The target is a DUF2294 domain-containing protein from Solirubrobacterales.

Target sequence: MSSAQPAAPDRGSPRSAIANAVVRLHAEHYGRGPTRARAHLGDDHVLVVLEDVLTVAERTLVRHGHGDKVKAARESFNDALRGEFVAAVEGIIGRRVRACLCQLHLEPEVAMELFMLEPAA

Starting nanobody, numbered sequentially along the chain: QVQLVETGGGLVQAGGSLRLSCATSGFTLSDKGAGWYRQAPGKERELVASINSLAQARYADSVKGRFTISRDNAKNTISLEMNSLKPDDTAVYYCNIYGLRRRGGDNWGQGTQVTVSS

The predicted pose of the binder on its target:
């Protein structure tokens, strides 16, 4: 049975599933997820852009001059949970992820998670 | 204990059919992506077909229309139905389940040999 997917570009149907999975993982591990998430699918990558990512406690630390500690903690978090993010994306996209790169910008609050895919056949 | 076992290979005449099976155990298959790969002597391993957790499939151009990848989460299997086989399909076939990598690498099984004769 063929999929009843919309007439958007072929990569459009998994976008919301990926964004939702990434938000859910953030919420599970931080107690809240980013309020905006957008997935962008290319031929060789998946990019997820996240906004409003920090918890109240983290924002408090940033306001009081501890932004570098917030970034370092988020980096450690991403390292520890990289496997879960990669597995979620691989499950939805059906291609192996060969690299995952994460970056957090504090002002404005923007994070990106870039998943480089193994070449298509 | 995570296990992947490929079976179903063999010798078949051109135009024939085979069904490969990848039996999995020791993890939850239902939320994982998977693929079938093949490697002929002297060549690099290549992706033949992949399938996501929603059972949506992708195929290499060389096998499109002839091969069908499927999943049975209740039986913990990923299958590859191969029809209209050609001598160029001769290779060792491997399954790979995405998201099982430990830090530093992937694991590949022994695979199953498919030989297509004229």
């Amino acid at each position: 049975m063929s999929s009843a997917q919309p007439a958007a570009p072929d990569r459009g149907s998994p976008r919301s599933a990926i964004a939702n999975a990434v938000v859910r993982l953030h919420a599970e591990h931080y107690g809240r997820g980013p309020t905006r998430a957008r997935a962008h699918l290319g031929d060789d990558h998946v990019l997820v852009v996240l906004e409003d990512v920090l918890t109240v406690a983290e924002r408090t630390l940033v306001r009081h001059g501890h932004g570098d500690k917030v970034k370092a903690a988020r980096e450690s978090f991403n390292d520890a949970l990289r496997g879960e993010f990669v597995a979620a994306v691989e499950g939805i996209i059906g291609r192996r992820v060969r690299a995952c790169l994460c970056q957090l910008h504090l002002e404005p609050e923007v994070a990106m998670e870039l998943f480089m895919l193994e070449p298509a056949a | 204990q995570v296990q992947l076992v490929e079976t179903g290979g063999g010798l078949v005449q051109a135009g024939g059919s085979l069904r490969l099976s990848c039996a999995t155990s020791g993890f939850t298959l239902s939320d994982k992506g998977a693929g079938w790969y093949r490697q002929a002597p002297g060549k690099e391993r290549e992706l033949v077909a992949s399938i996501n957790s929603l059972a949506q499939a992708r195929y290499a151009d060389s096998v499109k229309g002839r091969f069908t990848i499927s999943r049975d989460n209740a039986k913990n299997t990923i299958s590859l139905e191969m029809n209209s086989l050609k001598p160029d399909d001769t290779a060792v076939y491997y399954c790979n389940i995405y998201g099982l990598r430990r830090r530093g690498g992937d694991n590949w099984g022994q695979g199953t040999q498919v030989t297509v004769s004229s």

All structures and binding outcomes here are computed, not measured.

Problem: The binder's Asn52, in CDR2, rests against the target's Ile92 and hydrogen-bonds to its backbone. Would ordering N52I give me a better predicted binder than the start?

Solution: No, a worse one, with no reliable binding pose. Isoleucine's side chain cannot hydrogen-bond, so the polar link probably matters more than extra hydrophobic surface. The starting design remains the reference, our best so far.

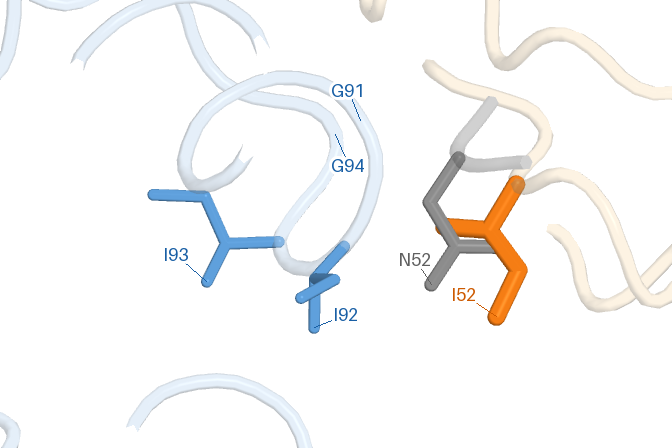
N52I beside target Gly91 to Gly94, with the old side chain gray, the new one orange and target residues blue. Here and below, any dashes link polar atoms that lie close in one sampled model; the text counts only contacts that most of the models share.

Problem: Gly33, in the binder's CDR1, only grazes the target's Glu90 and Gly91. Is the G33Y variant predicted to strengthen or weaken binding?

Solution: Predicted to weaken it, leaving the pose uncertain. Tyrosine's ring likely needs more room than the target's helix allows.

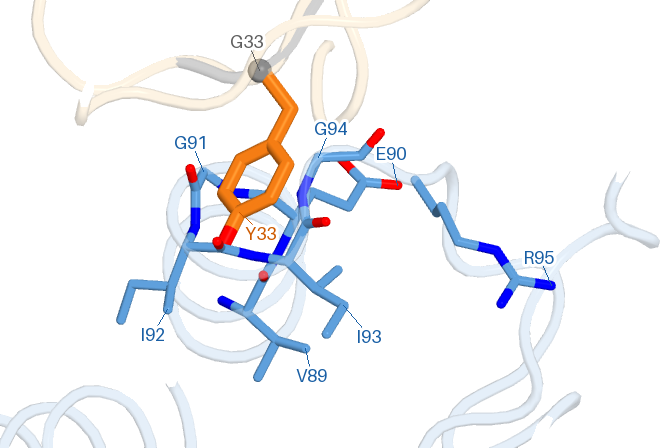
G33Y laid onto the reference's pose, near target Val89 to Arg95.

Problem: Does G33L, putting leucine at that same lightly touching position, make the binder stick better in the prediction?

Solution: No, it makes predicted binding worse, again without a convincing pose. Leucine is smaller than tyrosine, but its branched side chain may still crowd the target.

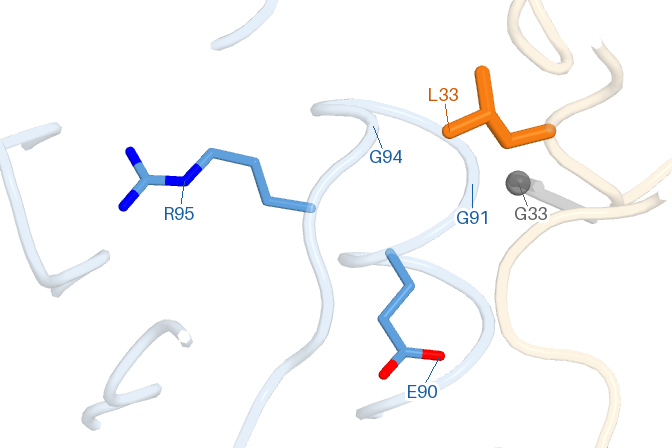
G33L with target Glu90, Gly91, Gly94 and Arg95.

Problem: The binder's Gly99, in CDR3, hydrogen-bonds through its backbone to the target's Glu90. Would G99L give me a better predicted binder?

Solution: No, a worse one, which cannot be placed with confidence. Leucine adds bulk and restricts the backbone, and either could disturb that bond.

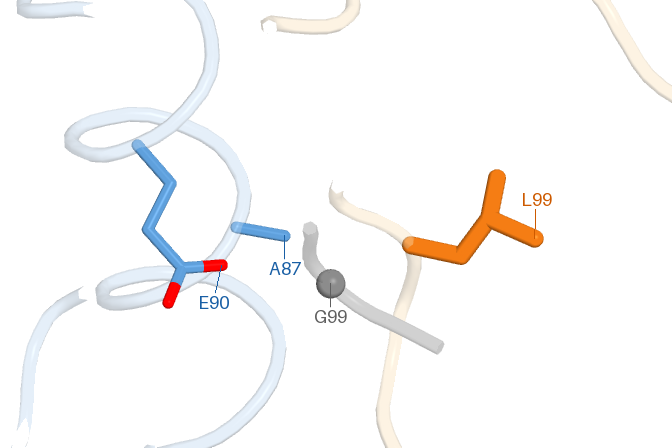
G99L with target Ala87 and Glu90.

Problem: Tyr98, in the binder's CDR3, lies against the target's Glu90, Gly94, Arg95 and Arg96. Is Y98F predicted to strengthen or weaken binding?

Solution: Neither; predicted binding stays about the same. The pose shifts, but phenylalanine touches the same residues, suggesting that the hydroxyl is dispensable. The reference keeps tyrosine.

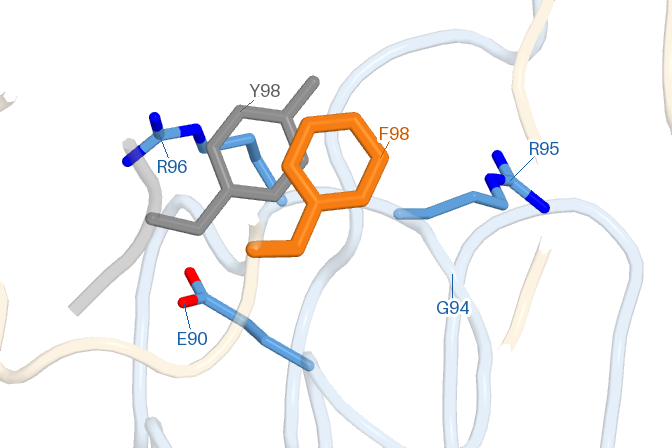
Y98F with target Glu90 and Gly94 to Arg96.

Problem: The binder's Gly33 still makes only glancing contact with target Glu90 and Gly91. Does G33A improve predicted binding?

Solution: Yes, by a large margin. Ala33 nestles against the target's Gly91 and Gly94. Elsewhere, binder Arg58 gains a hydrogen bond to the backbone of target Ile93, while Asn52 loses its packing against Ile92. A methyl group seems to fill a shallow space too small for leucine or tyrosine. This variant becomes the reference.

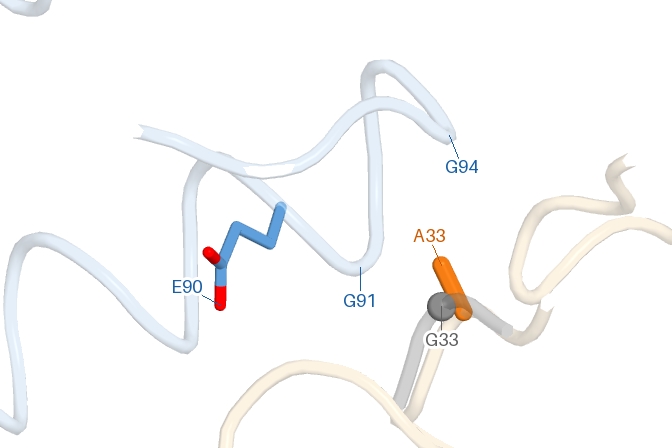
G33A with target Glu90, Gly91 and Gly94.

Problem: In this reference, binder Tyr98 still covers the target's Glu90 and Gly94 to Arg96. Would ordering Y98A give me a better predicted binder?

Solution: No, a far worse one, with no dependable pose. A methyl group presumably cannot replace the broad surface of the ring.

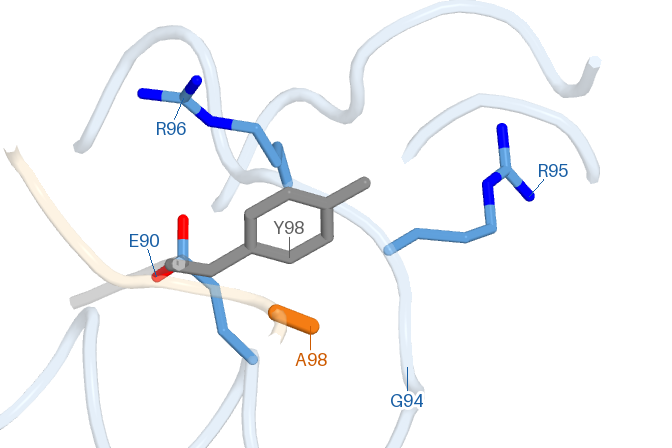
Y98A with target Glu90 and Gly94 to Arg96.

Problem: The binder's Arg58, in CDR2, hydrogen-bonds to the backbone of target Ile93 and leans on Arg95. Is R58L predicted to strengthen or weaken binding?

Solution: Predicted to weaken it greatly, and the model finds no clear way to dock it. Leucine avoids putting a positive charge near Arg95, but lacks the reach and hydrogen-bond donors that probably make arginine useful.

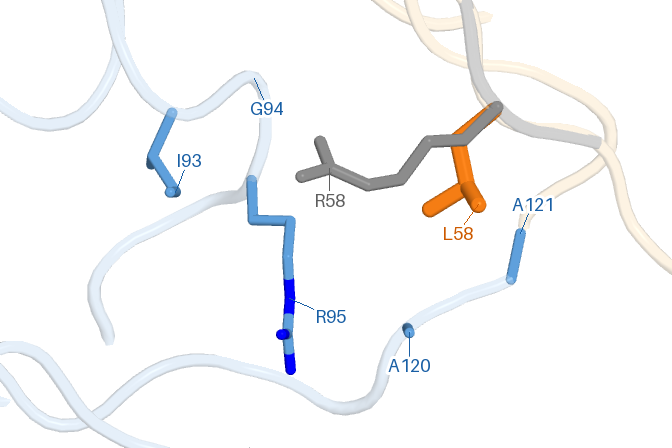
R58L laid onto the reference's pose, near target Ile93 to Arg95, Ala120 and Ala121.

Problem: The target patch under binder Tyr98 includes the charged Glu90, Arg95 and Arg96. Does the polar substitution Y98N make the modelled binder stick better?

Solution: No, it makes predicted binding much worse, and the pose is unresolved. Asparagine offers hydrogen bonds but is probably too small to cover the patch.

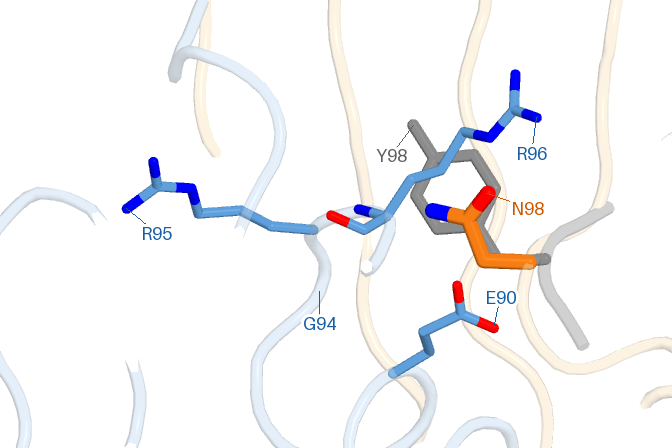
Y98N laid onto the reference's pose, near target Glu90 and Gly94 to Arg96.

Problem: Ser53, in the binder's CDR2, hydrogen-bonds to the backbone of target Gly91 through both its own backbone and its side chain. Would S53N give me a better predicted binder?

Solution: Yes, a better one. Asn53 keeps the backbone-to-backbone bond and trades the side-chain bond for packing against Gly91. Glycine leaves the helix surface exposed, and a larger side chain may cover it better. The reference now carries G33A and S53N.

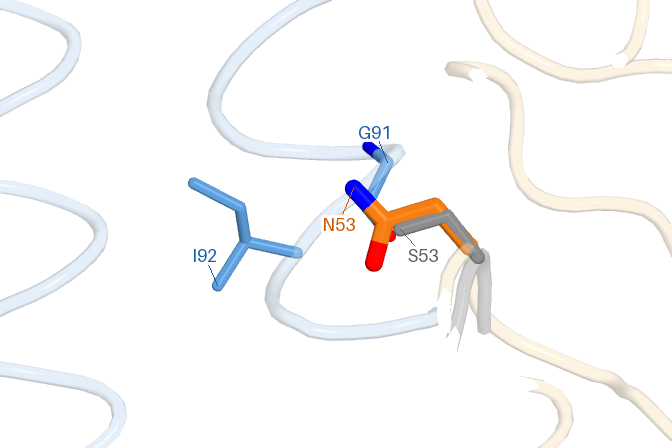
S53N with target Gly91 and Ile92.

Problem: Binder Arg58 still reaches the target's Ile93 backbone and Arg95. Is R58G predicted to strengthen or weaken binding?

Solution: Predicted to weaken it sharply, with no trustworthy pose. Glycine has no side chain to make either contact, and together with leucine it suggests that this position needs length and a polar tip.

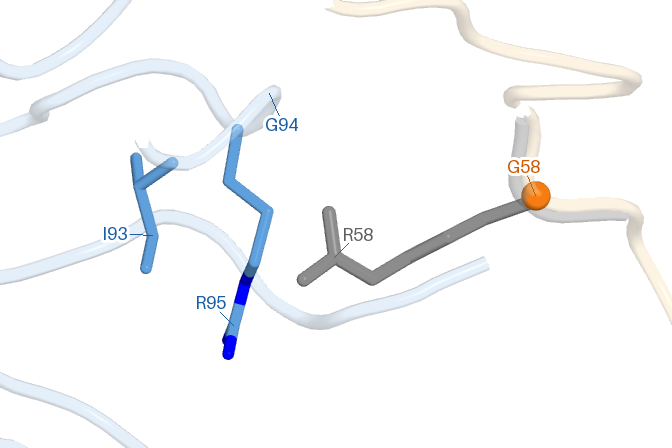
R58G laid onto the reference's pose, near target Ile93 to Arg95.

Problem: Binder Tyr98 sits against the target's Arg95 and Arg96, as well as Glu90 and Gly94. Does the negatively charged Y98E improve predicted binding?

Solution: No, it makes it far worse, and no firm pose emerges. Glutamate could in principle pair with an arginine, but it gives up the ring and may also repel Glu90.

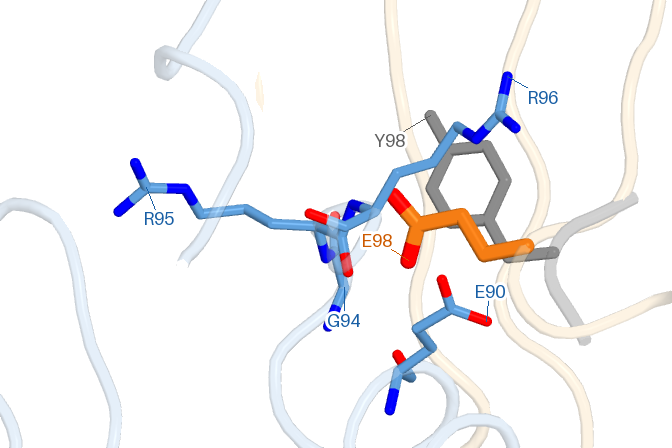
Y98E laid onto the reference's pose, near target Glu90 and Gly94 to Arg96.

Problem: The binder's Asn53 rests on target Gly91 and shares a backbone hydrogen bond with it. Would ordering N53Y give me a better predicted binder?

Solution: No, an equivalent one. Tyrosine preserves both interactions and also reaches the target's Ile92. The position evidently has room, but covering Gly91 may be most of what a side chain can usefully do here. Asn53 stays.

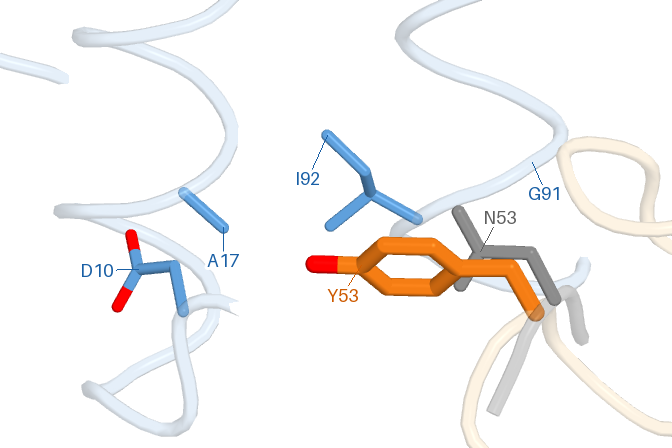
N53Y with target Asp10, Ala17, Gly91 and Ile92.

Problem: The binder's Asn96, at the start of CDR3, just brushes the target's Arg96. Is N96Y predicted to strengthen or weaken binding?

Solution: Predicted to weaken it severely, leaving the pose in doubt. So faint an original contact explains little, though the ring might crowd the interface or disturb the base of CDR3.

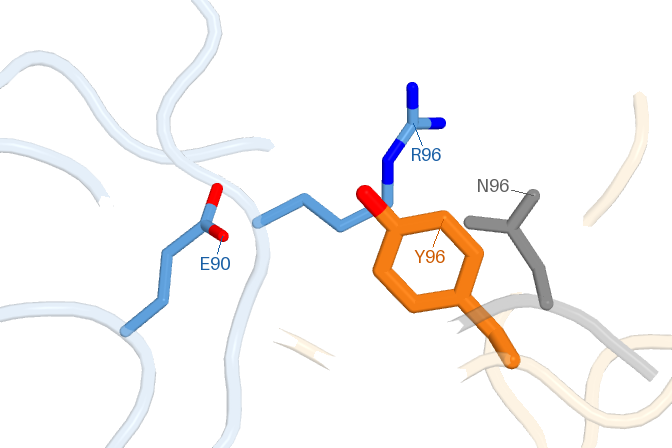
Binder substitution N96Y with target Glu90 and Arg96.

Problem: Gln56, in the binder's CDR2, has no consistent contact with the target. Does Q56T make the binder stick better in the prediction?

Solution: No, predicted binding stays roughly where it was. Threonine makes no lasting contact either, which likely explains why the swap matters so little. Gln56 is retained.

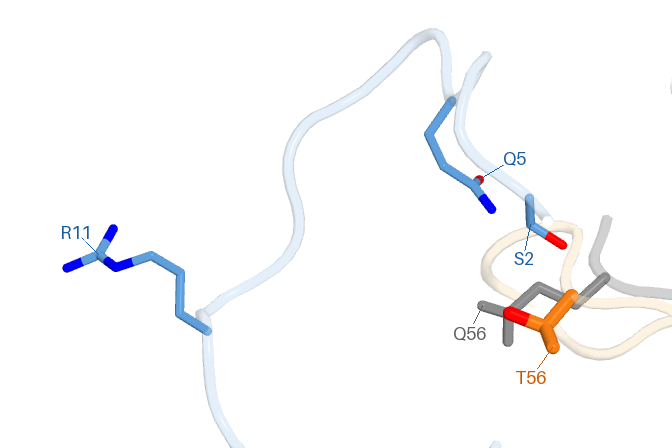
Q56T with target Ser2, Gln5 and Arg11.

Problem: Leu54, also in the binder's CDR2, likewise has no stable partner on the target. Would L54Y give me a better predicted binder?

Solution: No, a worse one. Tyr54 settles against the target's Ile92, and binder Asn53 gains a hydrogen bond to the Gly91 backbone. These added contacts do not explain the decline, and Leu54 stays.

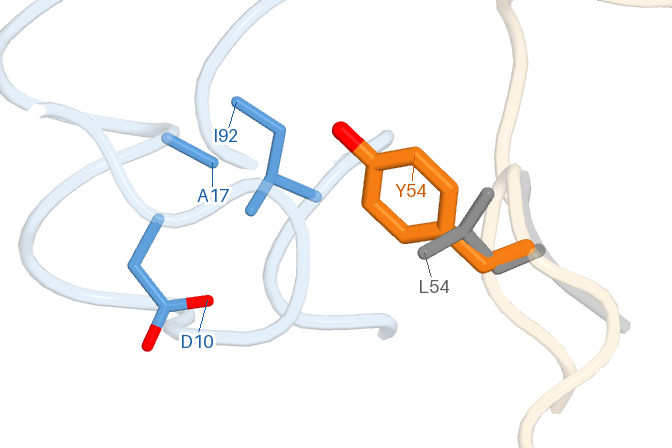
L54Y with target Asp10, Ala17 and Ile92.

Problem: Binder Tyr98 continues to span the target's Glu90, Gly94, Arg95 and Arg96. Is Y98M, with its long hydrophobic side chain, predicted to strengthen or weaken binding?

Solution: Predicted to weaken it greatly. Methionine touches Gly94, Arg95 and Arg96 but misses Glu90. Binder Arg58 also loses its bond to Ile93 and its packing against Arg95, while its positive charge sits near that arginine's. Since only phenylalanine has matched tyrosine, a flat, rigid ring seems to be what this position needs.

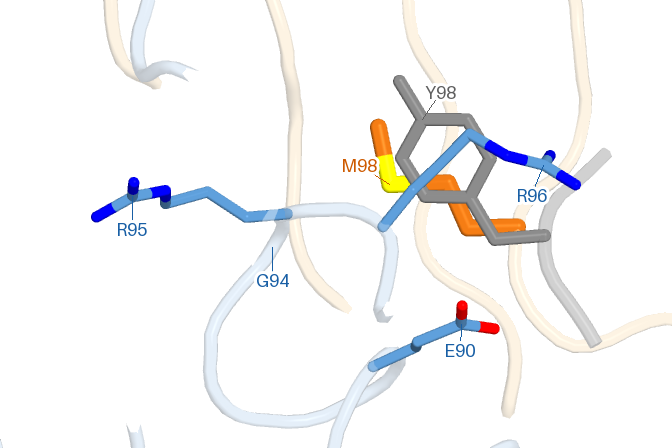
Y98M with target Glu90 and Gly94 to Arg96.

The best design overall carries G33A and S53N. It is predicted to bind far better than the start, and its interface is modelled with confidence.

Final sequence: QVQLVETGGGLVQAGGSLRLSCATSGFTLSDKAAGWYRQAPGKERELVASINNLAQARYADSVKGRFTISRDNAKNTISLEMNSLKPDDTAVYYCNIYGLRRRGGDNWGQGTQVTVSS

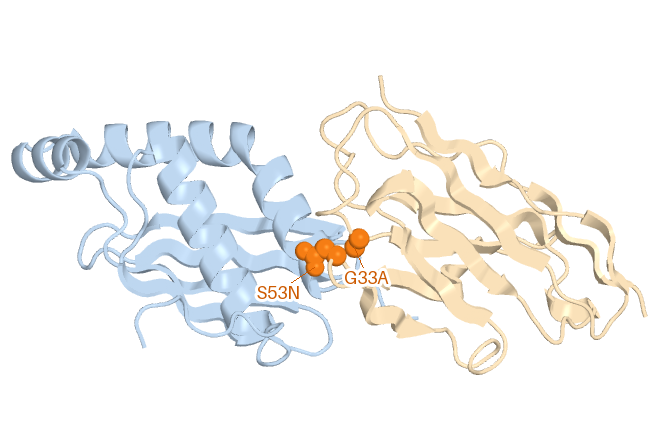
The whole final complex, with the target pale blue, the binder pale orange and the side chains that differ from the start as orange spheres.

The predictions favor a binder that fits closely around the target's Glu90 to Val97, where a helix ends and a loop begins. Much of the recognition is of target backbone: binder Ser50 hydrogen-bonds to Gly94, Asn52 to Ile92, Asn53 to Gly91, Arg58 to Ile93 and Arg101 to Val97. Salt bridges join binder Arg101 to target Glu90 and binder Asp106 to target Arg96, and framework Leu47 touches target Ala121. Positions 47, 50, 101 and 106 are untested, so their importance is inferred from contacts alone.

Among the residues tried, the predictions favor a small alanine at binder position 33, an aromatic ring at 98, a long hydrogen-bond donor such as arginine at 58, and asparagine at 52. Position 53 does well with asparagine or tyrosine covering Gly91, and 56 accepts glutamine or threonine. They argue against bulky substitutions at 33, 96 and 99, against tyrosine at 54, and against giving up the ring at 98 or the polar side chains at 52 and 58.